# Fitting a minibinder to a streptococcal Rrf2 regulator

A protein surface that mixes charged and nonpolar side chains sets a binder two tasks at once. It must cover the nonpolar groups while giving nearby charges and hydroxyls suitable partners in exchange for the water it displaces. The site considered here, on an Rrf2 family transcriptional regulator from Streptococcus, is such a surface, and the candidate is a 68-residue minibinder. All structures and outcomes below are computed, and none is measured.

Target sequence: MQISNRFSIGVHILVLVALQEEAEILTSEGLAASVGVNPVIVRKVMSQLRQAQLIQTRQGLAGIELGREPAAISLFDIYQATGGIGADKLFRYHDAPNPQCEVGRTIHGVLDHHLQEVQAAMEAPLKQQSLADILKTSQEKQKG

Starting binder sequence: SKERELKKGIVDKFLRKNPDADFDEDFDLFKKEFLEEAKKEGKNFEMTAAFKDQLMFIFDEVKEKLNQ

Predicted structure:
């Protein structure tokens, strides 16, 4: 499965940003302490989130804020933002099927055709859930 | 702002000299050159965690534009 831990790191960061934590917590160093990863990784994910306009810099202030309302940020948006090259595909294919073999020449297209519905079935629930839903669940679990 | 344009100009100059630079791997060199250039313009920035993050976002923005 090509969903990396950067997706979950991205969600964790966005929850902290949405809770409007203090500016010193919302730095790569402060976020890394909560997430439990190296700040270098946090900065890479922060970069991805900014490029996708899920976070933005605060005008005239240090720190970051959400680029959209939580209800307008789908889990699919986060999945796309934190994915690498090829993140639009659930399955990674072998790189170099033999083009002189008719099966080798066509196998990726055959796989695309047959896995299209599987790909859509994974993406649909991600599109239907939002950061707002995550925040609600997070708050419910913290009350335990 | 004039300060943001100053930072962008310094970052642009650095990335033109070092087009393959990575923000984290090359941070020591970048920090040294950034602070030296800022000092020539009368600015003494403190490299706090928040300031580093601001520079990382500017670094990304400038690199994106130079790659277009």

On the target, helices present Ser28, Glu29, Val40, Arg43, Lys44, Met46, Ser47, Arg50 and Gln51. Strands supply Ile55, Thr57 and Ile64, and loops add Leu26, Thr27 and Ala62. The binder meets them with its third helix and a loop containing residues 22 to 24. Every mutation is made in the binder, and each mutant is compared with the current lead, initially the starting design.

## Asp24Met + Lys52Glu

Engineered into the current lead, this pair is predicted to loosen binding. Loop residue Asp24 originally rests against target Val40 and forms a salt bridge with target Arg43, while Lys52 in helix 3 lies close to that same arginine. The mutant has no reliable bound structure. Glutamate should relieve the repulsion at position 52, but methionine cannot keep the salt bridge, and their separate effects are unknown.

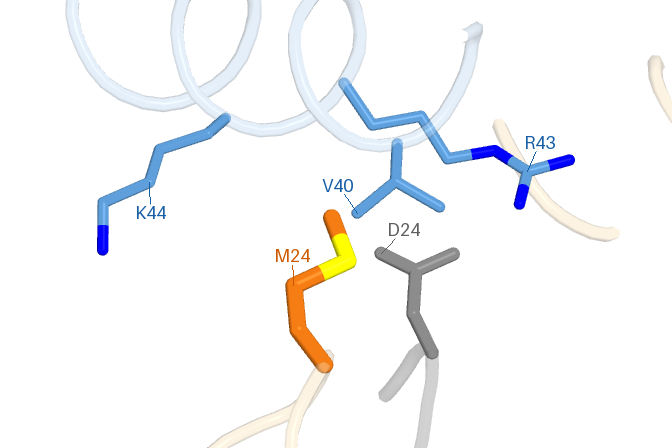
Asp24Met near target Val40, Arg43 and Lys44, with the old side chain gray, the new one orange and target residues blue. Only one of the repeated predictions is pictured each time, with dashes for its possible hydrogen bonds; some don't hold up in repeat predictions, and the text doesn't count them.

## Phe57Pro

Predicted binding under Phe57Pro is severely impaired. From helix 3, Phe57 nestles against target Met46, Arg50, Thr57 and Ile64, whereas the proline mutant cannot be placed with confidence. Proline removes the aromatic ring and lacks the backbone NH needed for helical hydrogen bonding, so both packing and helix shape probably suffer.

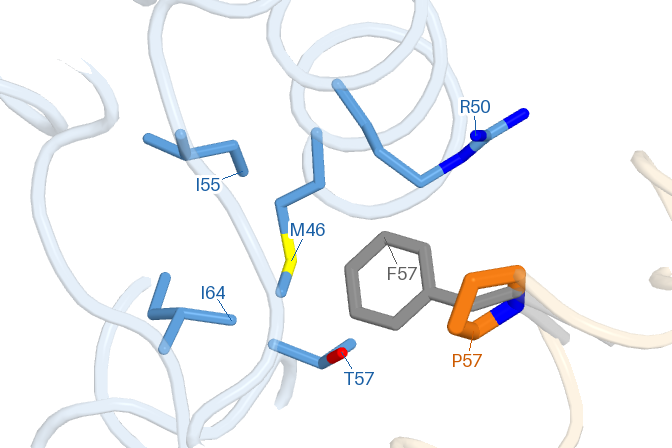
Phe57Pro laid onto the earlier pose, beside target Met46, Arg50, Ile55, Thr57 and Ile64.

## Ala50Lys

Under Ala50Lys, interaction with the target is expected to be disfavoured. Ala50, in helix 3, only grazes target Thr27 and Ala62, and with lysine the binding geometry becomes uncertain. A position that contributes little contact may still have little room for a long, charged side chain.

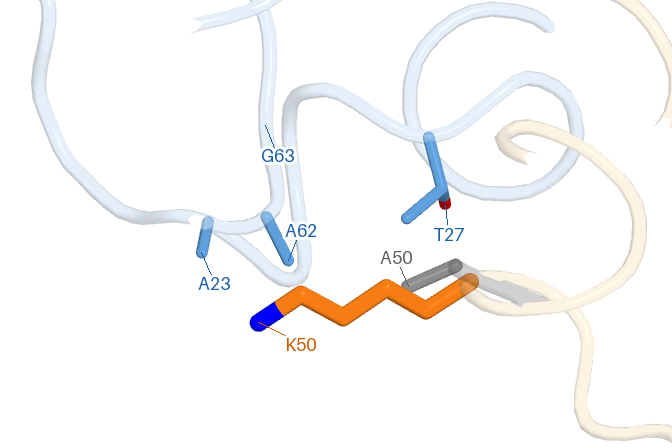
Ala50Lys near target Ala23, Thr27, Ala62 and Gly63.

## Asp24Ile

Asp24Ile lowers predicted affinity far below that of the current lead, and no dependable complex emerges. Isoleucine could in principle pack against target Val40, but it offers target Arg43 no counter-charge. This single mutation suggests that the aspartate's salt bridge is worth more than extra nonpolar surface.

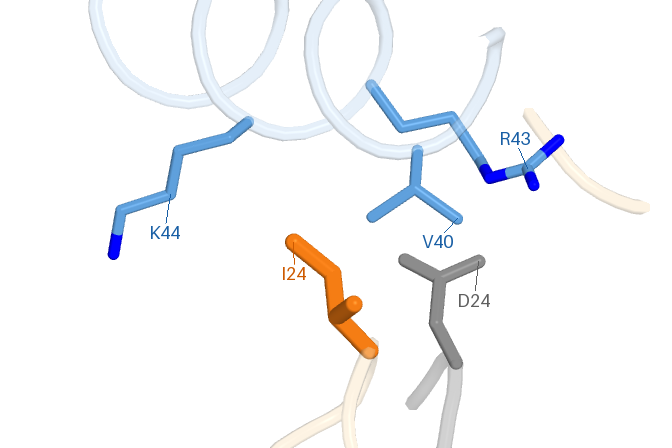
Asp24Ile near target Val40, Arg43 and Lys44.

## Phe57Gln

With Phe57Gln, modelled binding comes out weaker, and the pose is unresolved. Glutamine is comfortable in a helix, so the loss probably reflects its side chain. A flexible, polar amide is a poor substitute for a flat ring against target Met46 and Ile64.

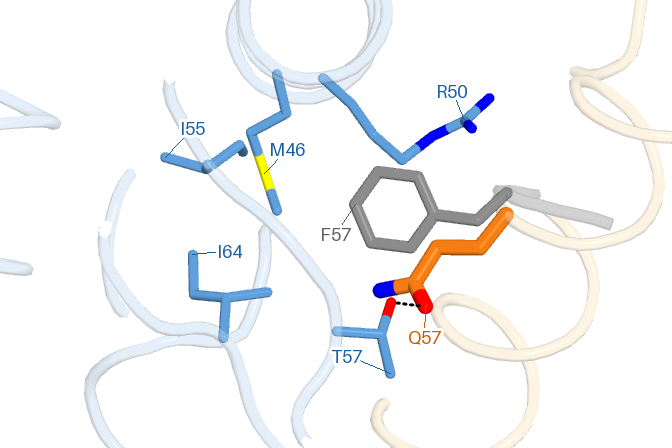
Phe57Gln beside target Met46, Arg50, Ile55, Thr57 and Ile64.

## Asp22Tyr + Phe57Asp

This mutant shows greatly reduced predicted binding and no well-defined pose. Tyrosine removes the charge that pairs loop residue Asp22 with target Lys44. Aspartate at position 57 puts a small charged group where the ring covers a largely nonpolar patch. Either could be costly, and the pair does not tell us how the loss divides.

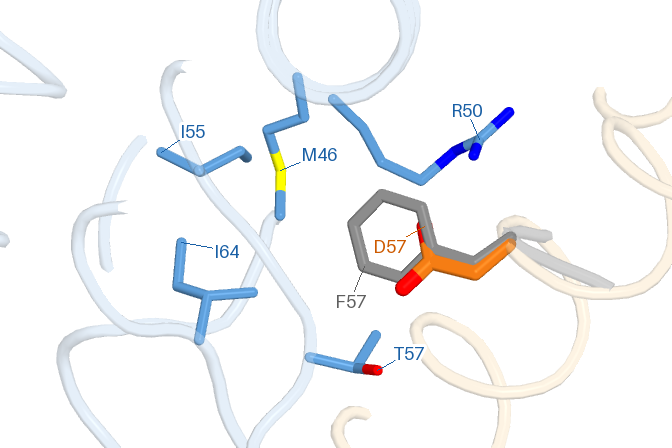
Phe57Asp laid onto the earlier pose, beside target Met46, Arg50, Ile55, Thr57 and Ile64.

## Phe57Tyr

Introducing Phe57Tyr is predicted to loosen binding. Although the ring survives, the mutant does not settle convincingly on the target. The added hydroxyl may crowd the patch around target Met46 and Ile64, or be buried without a partner. Taken together, the substitutions here suggest a preference for a large, wholly nonpolar side chain.

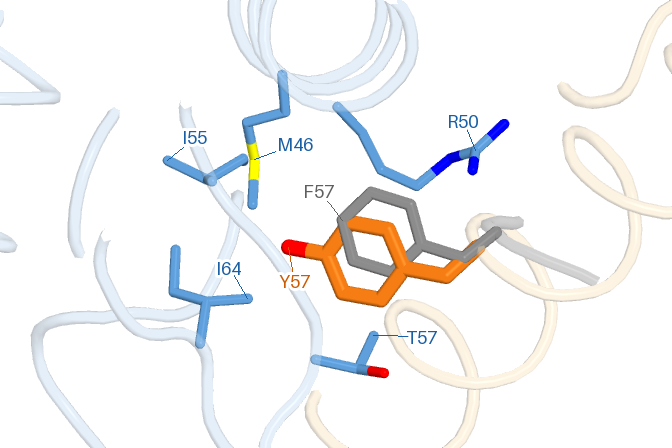
Phe57Tyr beside target Met46, Arg50, Ile55, Thr57 and Ile64.

## Ala49Asp

Predicted binding under Ala49Asp is improved. Like the alanine it replaces in helix 3, aspartate packs against target Thr27 and Glu29. It also brings a negative charge close to Glu29, which would ordinarily be unfavourable, so the contacts do not explain the gain. This mutant becomes the current lead.

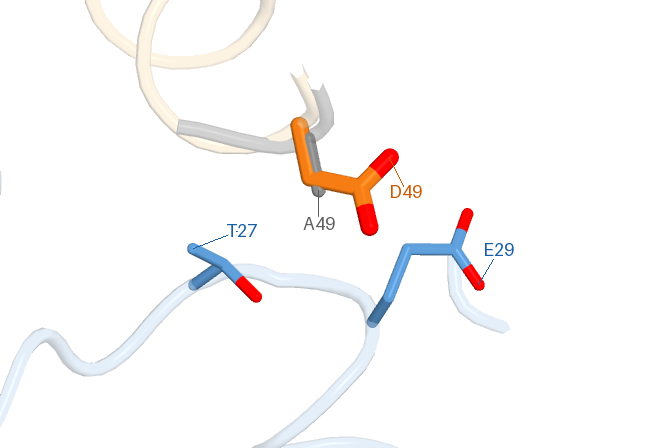
Ala49Asp beside target Thr27 and Glu29.

## Phe27Tyr

Under Phe27Tyr, interaction with the target is expected to be essentially unaffected. Neither ring at this helix 2 position makes lasting contact with the target, which may explain why a hydroxyl is tolerated here but not at position 57. The mutation is not kept.

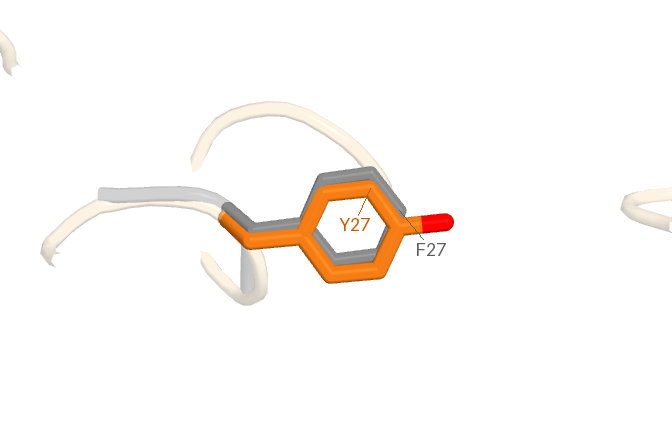
Phe27Tyr, with no target residue close enough to draw.

## Asp24Ile, with Asp49 present

Asp24Ile decreases predicted affinity sharply on this background too. In the current lead, Asp24 packs against target Val40 and Arg43 as well as forming its salt bridge to the arginine. Isoleucine again leaves the complex ill-defined, so Asp49 does not appear to make that bridge dispensable.

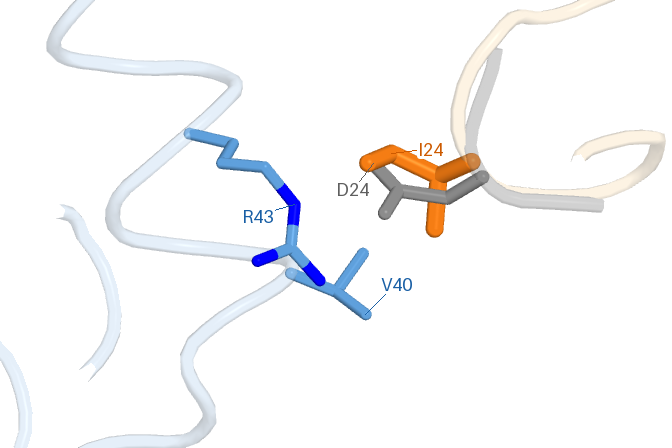
Asp24Ile laid onto the earlier pose, near target Val40 and Arg43.

## Asp24Gly

With Asp24Gly, computed binding comes out much weaker, and no trustworthy pose is found. Glycine gives up both the packing and the charge, and may make the loop more mobile. Since bulky isoleucine and tiny glycine both fare badly, the likeliest common cause is loss of the carboxylate facing target Arg43.

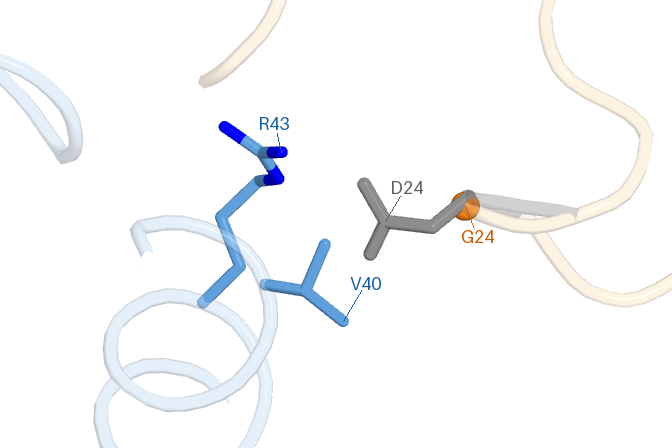
Asp24Gly laid onto the earlier pose, near target Val40 and Arg43.

## Met56Lys

The Met56Lys mutant shows a large drop in predicted binding. Met56, in helix 3, lies against target Arg43, but the lysine mutant has no clear docking arrangement. Lysine is similarly long and flexible, yet ends in a positive charge that the arginine probably repels.

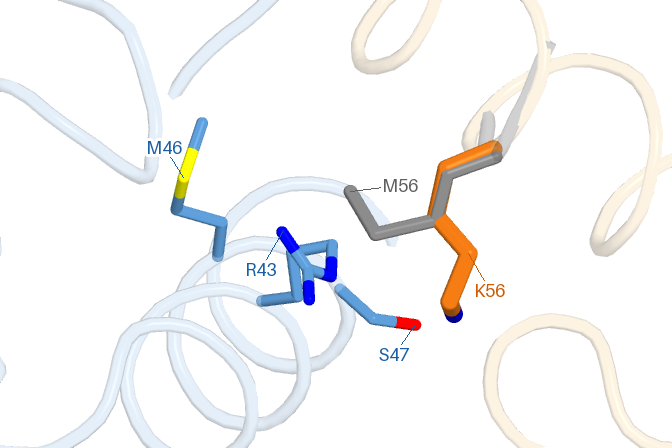
Met56Lys near target Arg43, Met46 and Ser47.

## Met56Phe + Lys63Ser

Engineered into the current lead, this pair is predicted to tighten binding greatly. Phe56 keeps the contact with target Arg43 and also reaches target Met46. An aromatic ring suits both neighbours, since it can lie against an arginine and pack with a methionine. Position 63, also in helix 3, has no persistent target contact as lysine or serine.

Elsewhere, binder Phe23 gains packing on target Arg43, Asp53 on target Thr27 and Asp60 on target Ser47, while binder Asp49 loses touch with Thr27. The new ring is a plausible source of the improvement, but neither mutation is tested alone. Both are carried forward in the new current lead.

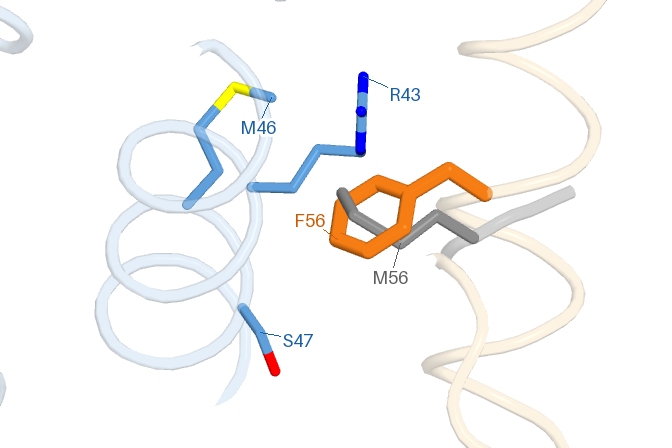
Met56Phe beside target Arg43, Met46 and Ser47.

## Glu37Gln

Predicted binding under Glu37Gln is roughly preserved. This helix 2 position stays out of regular contact with the target, whether acid or amide. Binder Asp49 regains target Thr27 and binder Phe57 reaches target Ile55, but these additions bring no clear benefit, and the mutation is not kept.

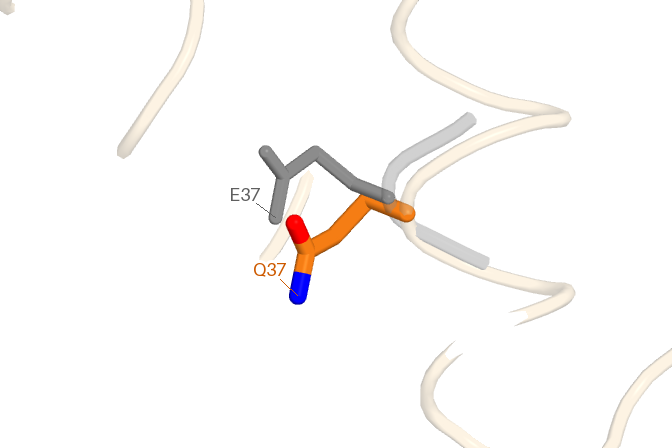
Glu37Gln, with no target residue close enough to draw.

## Phe51Leu

Under Phe51Leu, interaction with the target is expected to be disfavoured. Neither residue steadily touches the target, so interface contacts offer no explanation. The larger ring may help support helix 3 within the binder's own fold.

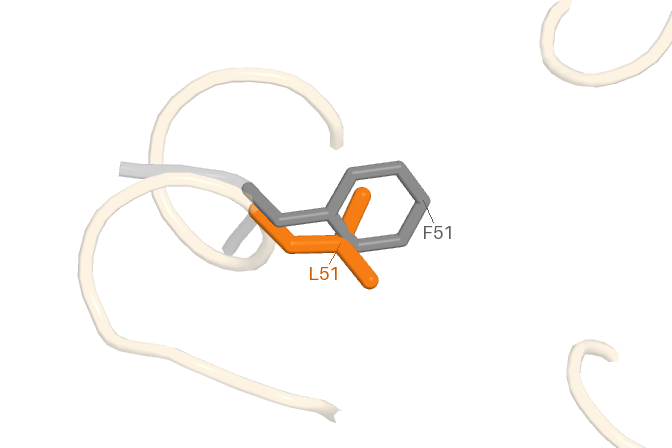
Phe51Leu, with no target residue close enough to draw.

## Asp22Glu + Glu64Arg

This pair decreases predicted affinity far below that of the current lead. Glu22 retains the negative charge but loses the salt bridge to target Lys44, perhaps because of its extra length. In helix 3, Arg64 still packs on target Gln51, but exchanges the salt bridge with target Arg50 for a hydrogen bond to target Ser47.

Binder Phe56 also loses its packing on target Met46, and Asp60 its packing on Ser47. New contacts from binder Asp49 to target Thr27 and binder Gln54 to target Ala62 do not compensate. The broken salt bridges are likely causes, though the mutations cannot be weighed separately. Neither is kept.

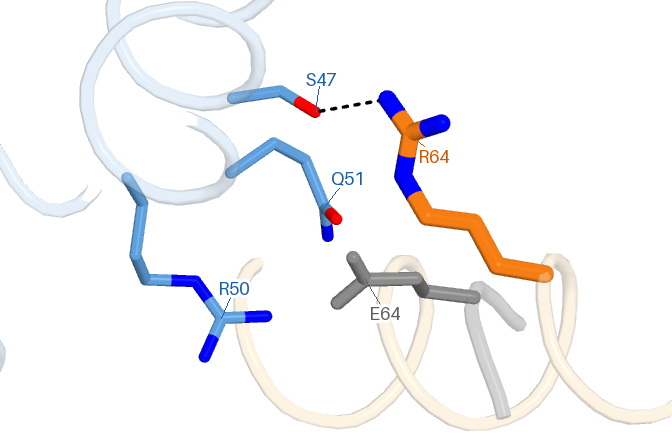
Glu64Arg near target Ser47, Arg50 and Gln51.

## The resulting design

The best design overall carries Ala49Asp + Met56Phe + Lys63Ser. It is predicted to bind far better than the starting design, and its interface is modelled with confidence.

Final binder sequence: SKERELKKGIVDKFLRKNPDADFDEDFDLFKKEFLEEAKKEGKNFEMTDAFKDQLFFIFDEVSEKLNQ

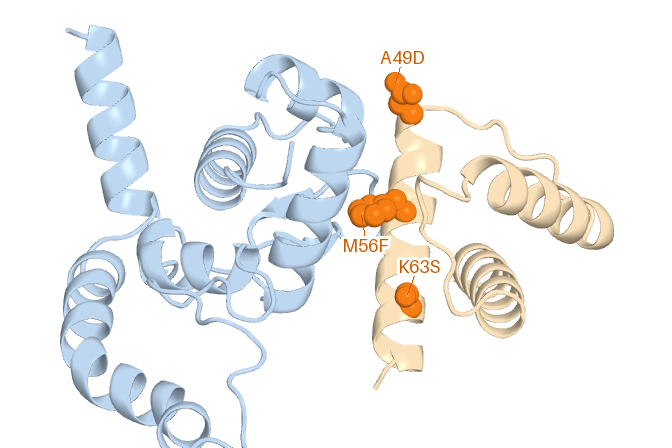
The final complex, with the target pale blue, the binder pale orange and the side chains that differ from the start shown as orange spheres.

## What this target wants from a binder

The predictions favour a nonpolar centre flanked by acidic side chains. At the centre, binder Phe57 covers target Met46, Thr57 and Ile64, while Phe56, introduced together with Ser63, spans target Arg43 and Met46. Around them, binder Asp24 pairs with target Arg43, Asp22 with Lys44, and Asp60 and Glu64 with Arg50. Of these acids, only Asp24 is tested by single mutations. Binder Phe23 adds packing on Arg43, and Asp53 and Asp60 hydrogen-bond to target Ser28 and Ser47 respectively. Aspartate is preferred to alanine at binder position 49, for reasons that remain unclear.

The predictions argue against removing the carboxylate at binder position 24, placing lysine at 50 or 56, and putting proline or polar groups at 57, even a tyrosine hydroxyl. They also favour leaving the salt bridges at 22 and 64 intact and keeping Phe51, although it makes no steady contact with the target.